# Side-chain replacements in an antibody Fv against ribosomal protein bS6

The binder covered a patch of β-strands and an adjoining loop on small ribosomal subunit protein bS6 from Actinomycetes, a surface that mixes hydrophobic and charged side chains. Nothing was measured experimentally: all structures and binding effects were computational predictions.

Target sequence: MSVSTAPRHYELLLILDPNLDERTVSPSIDTFLNVIRQGGGSVENVDIWGKRRLAFEIRKNPEGIYAVIKVTAASATVDELDRQLNLNESVLRTKITRTPEKIRVRRTRNSKK

Starting Fv: VH: QVQLQESGPGLVKPSETLSLTCTVSGFSVTSYSLHWVRQAPGKGLEWLGVIYPSGSTYYNTPFTSRLTISVDTSKNQFSLKLSSVTAADTAVYYCAREEDNYLDHWGQGTLVTVSS VL: EIVLTQSPDFQSVTPKEKVTITCRASQSVFDLLHWYQQKPDQSPKLLIKHASELVSGIPSRFSGSGSGTDFTLTINSLEAEDAATYYCQQGLGLPLTFGQGTKLEIK

Computed backbone of the complex, before any changes:
Amino acid sequence: MSVSTAPRHYELLLILDPNLDERTVSPSIDTFLNVIRQGGGSVENVDIWGKRRLAFEIRKNPEGIYAVIKVTAASATVDELDRQLNLNESVLRTKITRTPEKIRVRRTRNSKK
Amino acid sequence: QVQLQESGPGLVKPSETLSLTCTVSGFSVTSYSLHWVRQAPGKGLEWLGVIYPSGSTYYNTPFTSRLTISVDTSKNQFSLKLSSVTAADTAVYYCAREEDNYLDHWGQGTLVTVSS
Amino acid sequence: EIVLTQSPDFQSVTPKEKVTITCRASQSVFDLLHWYQQKPDQSPKLLIKHASELVSGIPSRFSGSGSGTDFTLTINSLEAEDAATYYCQQGLGLPLTFGQGTKLEIK
């Protein structure tokens, strides 16, 4: 059984419990990101936006702490990170999107010959 | 069947309070986040605010001092009050139900004209 | 606040043509971007949720694509009843914001 290990670019949204001490948010996120490093990936960016109003309540919270993370990793590594994040009670929501490769418009060659 | 219906006066004088009610059926006002959105004639959609199932509210910044959204659970309704209106508040007002950050059902809209 | 810019503002189209409308966000909204149709004198109607998920009851000629900042609504073979104004909306956070709208008219 063969599993692709080709790294891809991912963008992660984390929404965290608004009652977390903001001083502990960055260290906690960094601990989770060890999953990426141990899987041979790299963390490109971590941007903690802070507390934001949610479009709908999650576990009775009208707010959450938003963090946006960019990583380069194999899909299996990102899946394991997502699994670990969803087990943590302080993580209200995760959203993971793969950065699409550029769509190249291919012109059919108009052969005159 | 999920339905929302706005009701209220179509004409409001400047400086007075615009008051609208949204009557819902097919769901409980306590089970969904509920929104008000308006559209000035010939213009785009402008989000006004939300009331959560908990009863907490959040209003768009320009309206924080003038807008009140409330719920009446016994009538399965929620309402909008916008104080100190001017001609700039003339618009079609929509109530809408949210499902996971999108507005899946909208009322028909009601035109409110602010004029002397 | 997250600004959504649609293109074009207006398009006059012939039935059975393929129509493409774009929406660009001022920051990544992931796939939390939704499309609405508003026919004259009607309320908006949800067409596409989460960038690409077709809402039940919407004709399959409608499709959506994109993630992050660049999104597209496609009408594969335009019908006369599709003459309307189309709006994108981001659901990443409050305030909810809408694009300025794209009006489609039939030639």

HC and LC mark the binder's heavy and light chains, each numbered sequentially rather than by an antibody scheme. The HC mainly faced the target loop around Phe56 and Glu57, while the LC lay across the strands bearing target Leu13, Trp49, Tyr66 and Lys95. Each variant was built on and compared with the template, meaning the best design up to that point.

## HC p.Tyr52Phe

Checked in silico, HC p.Tyr52Phe looked like a major downgrade. In CDR-H2, the tyrosine had hydrogen-bonded to the backbone of target Leu54 and rested against Phe56, Glu57 and Pro62. The variant could not be placed reliably, but since phenylalanine lacks only the hydroxyl, that hydrogen bond probably mattered.

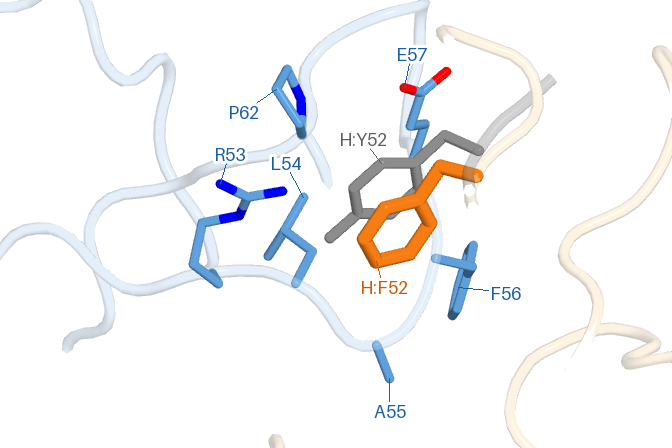
HC p.Tyr52Phe, with the old side chain gray, the new one orange, and target residues including Leu54, Phe56, Glu57 and Pro62 blue. Throughout, dashed lines are the polar contacts of just the one model drawn; the text counts only contacts that most of the models share.

## HC p.Ser54Tyr

The modelled interface after HC p.Ser54Tyr was plausibly much less stable. The CDR-H2 serine had formed a hydrogen bond with target Glu57. No dependable binding geometry emerged for tyrosine, whose ring may have been too bulky for this close polar contact.

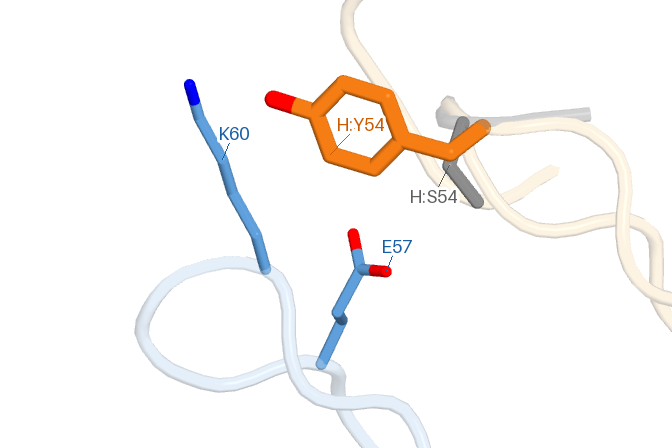
HC p.Ser54Tyr beside target Glu57 and Lys60.

## LC p.Ser28Val

According to the prediction, LC p.Ser28Val left the binder about as good at holding the target. A hydrogen bond from this CDR-L1 position to target Glu11 gave way to simple packing against the same residue, suggesting that the bond contributed little. The template kept serine.

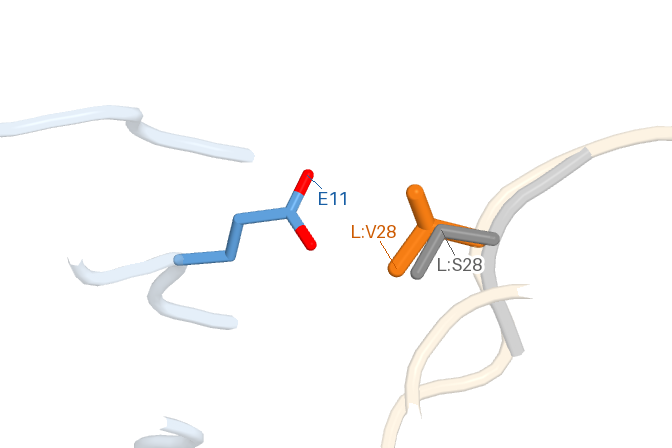
LC p.Ser28Val next to target Glu11.

## LC p.Phe30Ile

LC p.Phe30Ile was predicted to make binding far weaker. The CDR-L1 phenylalanine had spread across target Glu11, Leu12, Leu13, Val68 and Thr97. The variant's placement was uncertain; a smaller, branched side chain presumably could not cover these strands as a flat ring did.

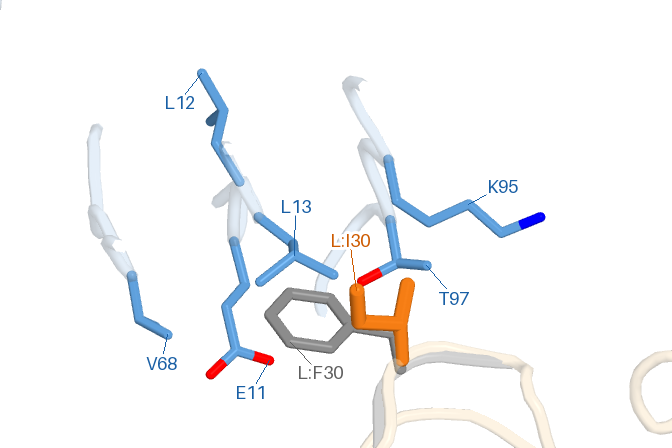
LC p.Phe30Ile laid onto the template's pose, with target Glu11, Leu12, Leu13, Val68, Lys95 and Thr97.

## LC p.Leu96Asn

Binding was computed for LC p.Leu96Asn, which hurt it severely. The CDR-L3 leucine had only grazed target Ala55, and the variant gave no trustworthy complex, so the contacts did not explain the loss. A polar residue here may have disturbed packing between the two antibody chains.

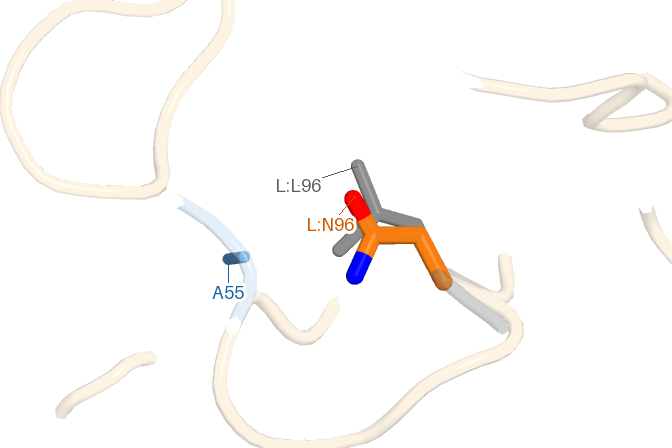
LC p.Leu96Asn near target Ala55.

## LC p.Leu94Val

Judged against the template, LC p.Leu94Val conferred diminished predicted binding. The CDR-L3 leucine had touched target Arg53, Leu54 and Ala55 and shared a backbone-to-backbone hydrogen bond with Arg53. Valine kept only the packing against Arg53, perhaps because it is shorter and branches near the main chain. A new backbone hydrogen bond from HC Ser54 to target Glu57 evidently did not compensate.

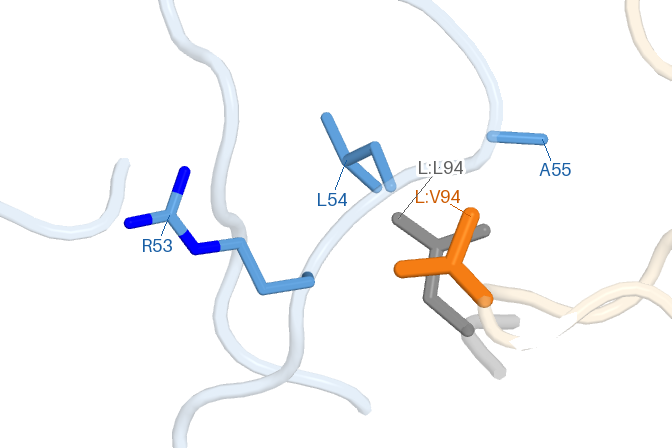
LC p.Leu94Val alongside target Arg53, Leu54 and Ala55.

## HC p.Tyr52Phe and LC p.Asp31Gln

Checked together in silico, HC p.Tyr52Phe and LC p.Asp31Gln looked like a steep downgrade. The pair removed the hydroxyl that had bonded to target Leu54 and the charge that had formed a salt bridge with target Lys95. The new contacts could not be assigned with confidence. Because the HC replacement had already fared very poorly alone, the effect of the LC replacement remained unknown.

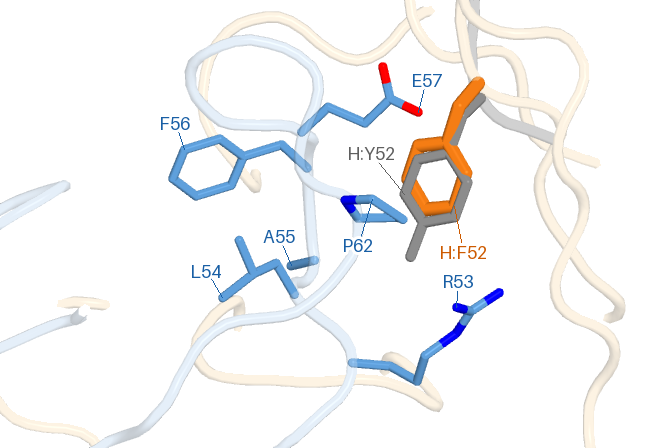
HC p.Tyr52Phe amid target Arg53 through Glu57 and Pro62.

## LC p.Leu32Phe

After LC p.Leu32Phe, the modelled interface was plausibly far more stable. Leucine at this CDR-L1 position had reached only target Lys95, whereas phenylalanine also met Leu13 and Arg93, although LC Leu92 lost its own contact with target Leu13. The broader ring likely filled space between that leucine and the long hydrocarbon stems of the two basic residues. This variant became the template.

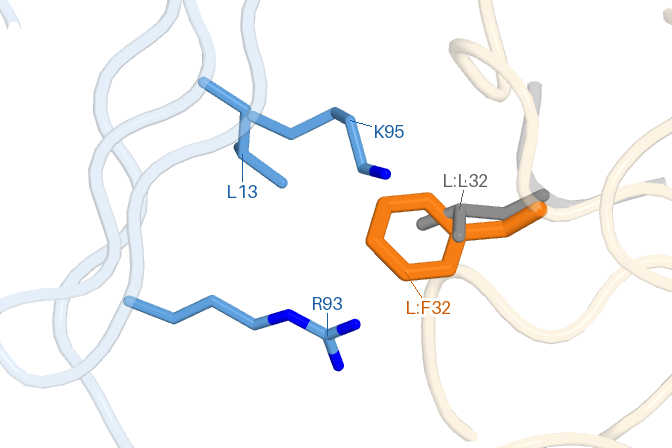
LC p.Leu32Phe among target Leu13, Arg93 and Lys95.

## HC p.Ser33Arg

According to the prediction, HC p.Ser33Arg made the binder much worse at holding the target. The CDR-H1 serine had lightly brushed target Ala55, Phe56 and Glu57. No convincing arrangement was found with arginine, which probably lacked room beside the loop despite the nearby negative charge.

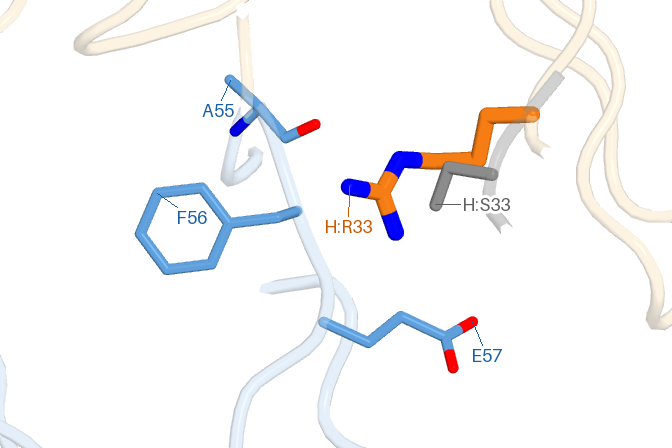
HC p.Ser33Arg facing target Ala55, Phe56 and Glu57.

## HC p.Asp100Asn

On this prediction, HC p.Asp100Asn made binding much weaker. Asparagine preserved the CDR-H3 contact with target Phe56 but lost the salt bridge to Arg93. Contacts from LC Phe32 to target Leu13 and from LC Ser67 to target Thr97 also disappeared. With side-chain size nearly unchanged, the missing charge was the likeliest cause.

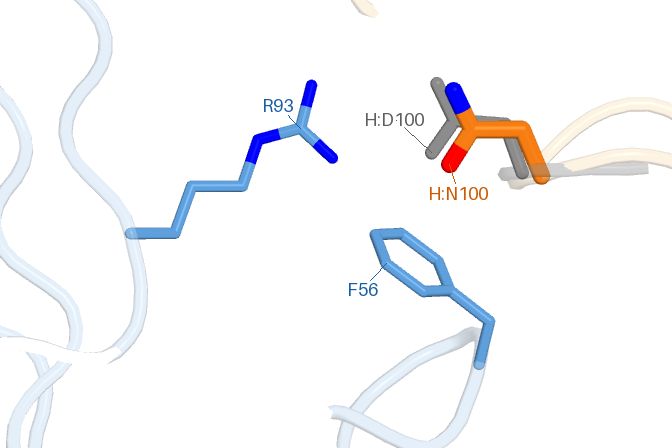
HC p.Asp100Asn with target Phe56 and Arg93.

## LC p.Leu92Phe

Binding was modelled for LC p.Leu92Phe, which hurt it greatly. The CDR-L3 leucine had nestled against target Trp49 and Tyr66, with its backbone hydrogen-bonded to Tyr66. The variant's binding mode was unresolved; a rigid, larger ring may have crowded these aromatic neighbours.

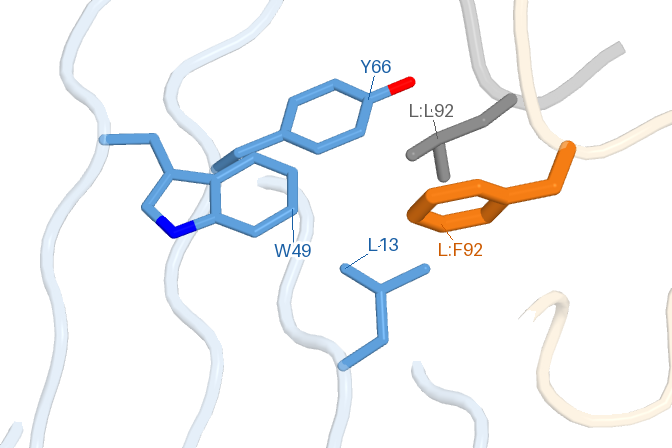
LC p.Leu92Phe beside target Leu13, Trp49 and Tyr66.

## LC p.Gly93Met

Relative to the template, LC p.Gly93Met conferred improved predicted binding. Glycine had scarcely reached target Arg53 and Tyr66. Methionine lay against target Trp49, Arg52 and Tyr66, and LC Leu92 regained contact with target Leu13. The flexible, nonpolar side chain appeared to cover aromatic surface that glycine had left open. The replacement joined LC Phe32 in the template.

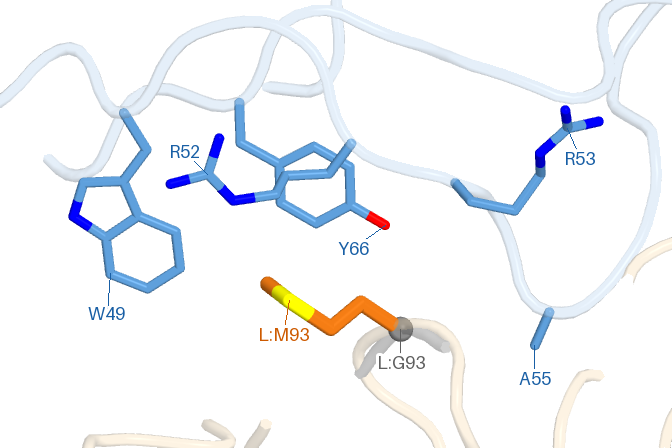
LC p.Gly93Met with target Trp49, Arg52, Arg53, Ala55 and Tyr66.

## HC p.Tyr52Phe and HC p.Ser54Glu

In silico, HC p.Tyr52Phe with HC p.Ser54Glu looked like a large downgrade. Both positions lost their hydrogen bonds to the target loop and turned to target Arg53, phenylalanine by packing and glutamate by a salt bridge. HC Ser56 also bonded to that arginine. The new glutamate sat near the like-charged target Glu57.

Elsewhere, HC Glu98 and HC Asp100 lost contact with target Ala55 and Phe56, respectively, and LC Leu94 lost its backbone bond to target Arg53. Repulsion and the missing hydroxyl may both have shifted the loop's fit, but their shares could not be separated.

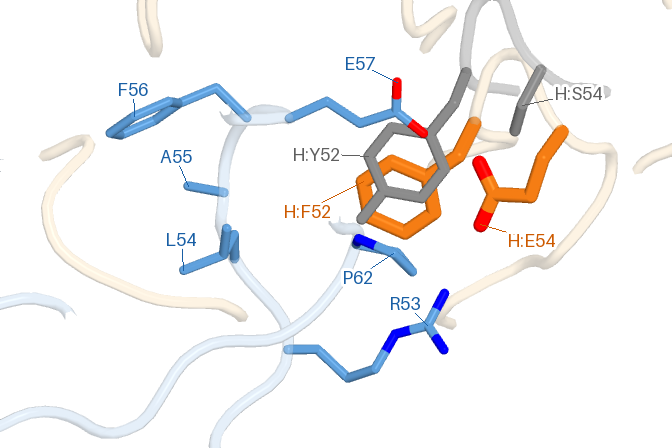
HC p.Tyr52Phe and HC p.Ser54Glu near target Arg53 through Glu57 and Pro62.

## LC p.Met93Pro

The computed interface after LC p.Met93Pro was plausibly less stable. Proline retained contact with target Tyr66 but gave up Trp49 and Arg52, while LC Gln27 picked up a contact with target Trp49. As with glycine, insufficient reach was a likely explanation, and methionine stayed in the template.

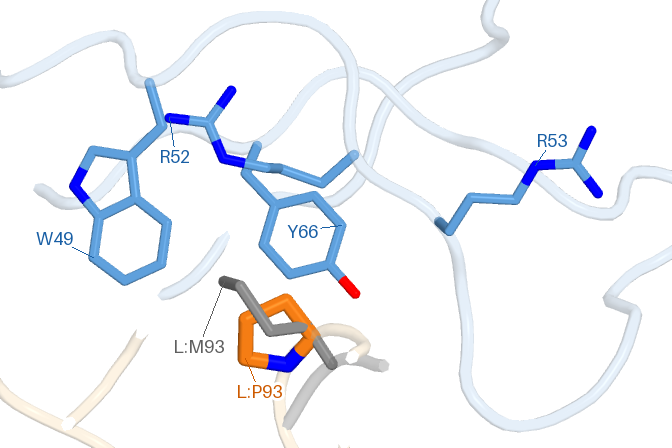
LC p.Met93Pro next to target Trp49, Arg52, Arg53 and Tyr66.

## HC p.Ser33Gly and HC p.Glu98Asn

According to the prediction, HC p.Ser33Gly and HC p.Glu98Asn together made the binder better at holding the target. Glycine gave up serine's faint loop contacts, and asparagine in CDR-H3 only skimmed target Ala55 and Phe56, where glutamate had packed. LC Leu94 also lost contact with target Leu54.

However, HC Tyr52 gained hydrogen bonds to the backbone of target Ala55 and Phe56, and HC Ser56 reached target Pro62. The smaller side chains may have let the loop settle against CDR-H2, though neither replacement could be credited alone. Both were carried forward.

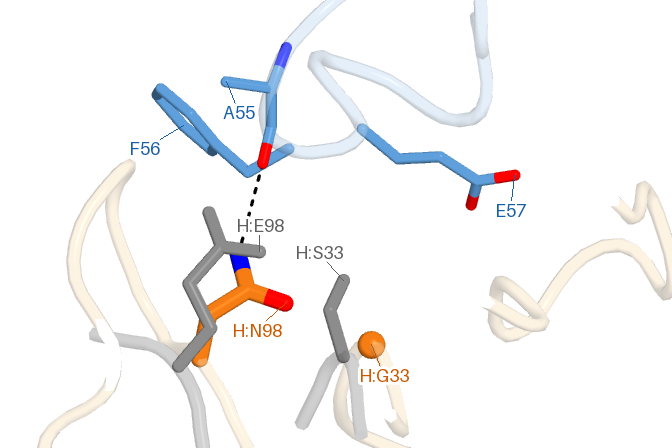
HC p.Ser33Gly and HC p.Glu98Asn beside target Ala55, Phe56 and Glu57.

## The resulting design and the target's preferences

The best design combined LC p.Leu32Phe, LC p.Gly93Met, HC p.Ser33Gly and HC p.Glu98Asn. Its predicted binding was far better than that of the starting Fv, and its interface was modelled with confidence.

Final Fv: VH: QVQLQESGPGLVKPSETLSLTCTVSGFSVTSYGLHWVRQAPGKGLEWLGVIYPSGSTYYNTPFTSRLTISVDTSKNQFSLKLSSVTAADTAVYYCARNEDNYLDHWGQGTLVTVSS VL: EIVLTQSPDFQSVTPKEKVTITCRASQSVFDFLHWYQQKPDQSPKLLIKHASELVSGIPSRFSGSGSGTDFTLTINSLEAEDAATYYCQQGLMLPLTFGQGTKLEIK

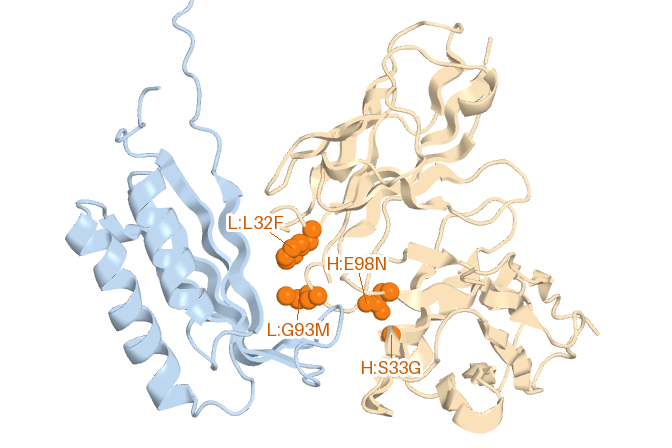
The whole final complex, with the target pale blue, the binder pale orange and side chains that differ from the start as orange spheres.

Over the target's strands, the predictions favored fitted hydrophobic coverage: aromatic rings at LC positions 30 and 32, leucine at LC 92 and a long, flexible methionine at LC 93. They also favored leucines at LC 94 and 96, and a negative charge at HC 100 facing target Arg93. LC Asp31 paired with target Lys95 but was never varied alone, while LC 28 accepted either serine or valine.

At the target's loop, the predictions favored the hydroxyl of HC Tyr52 for backbone hydrogen bonds, a small polar HC Ser54 beside target Glu57, and the compact pair of HC Gly33 and Asn98. They argued against bulk at HC 33, HC 54 or LC 92, against shortening LC 30, 93 or 94, and, less certainly, against placing an acid next to target Glu57.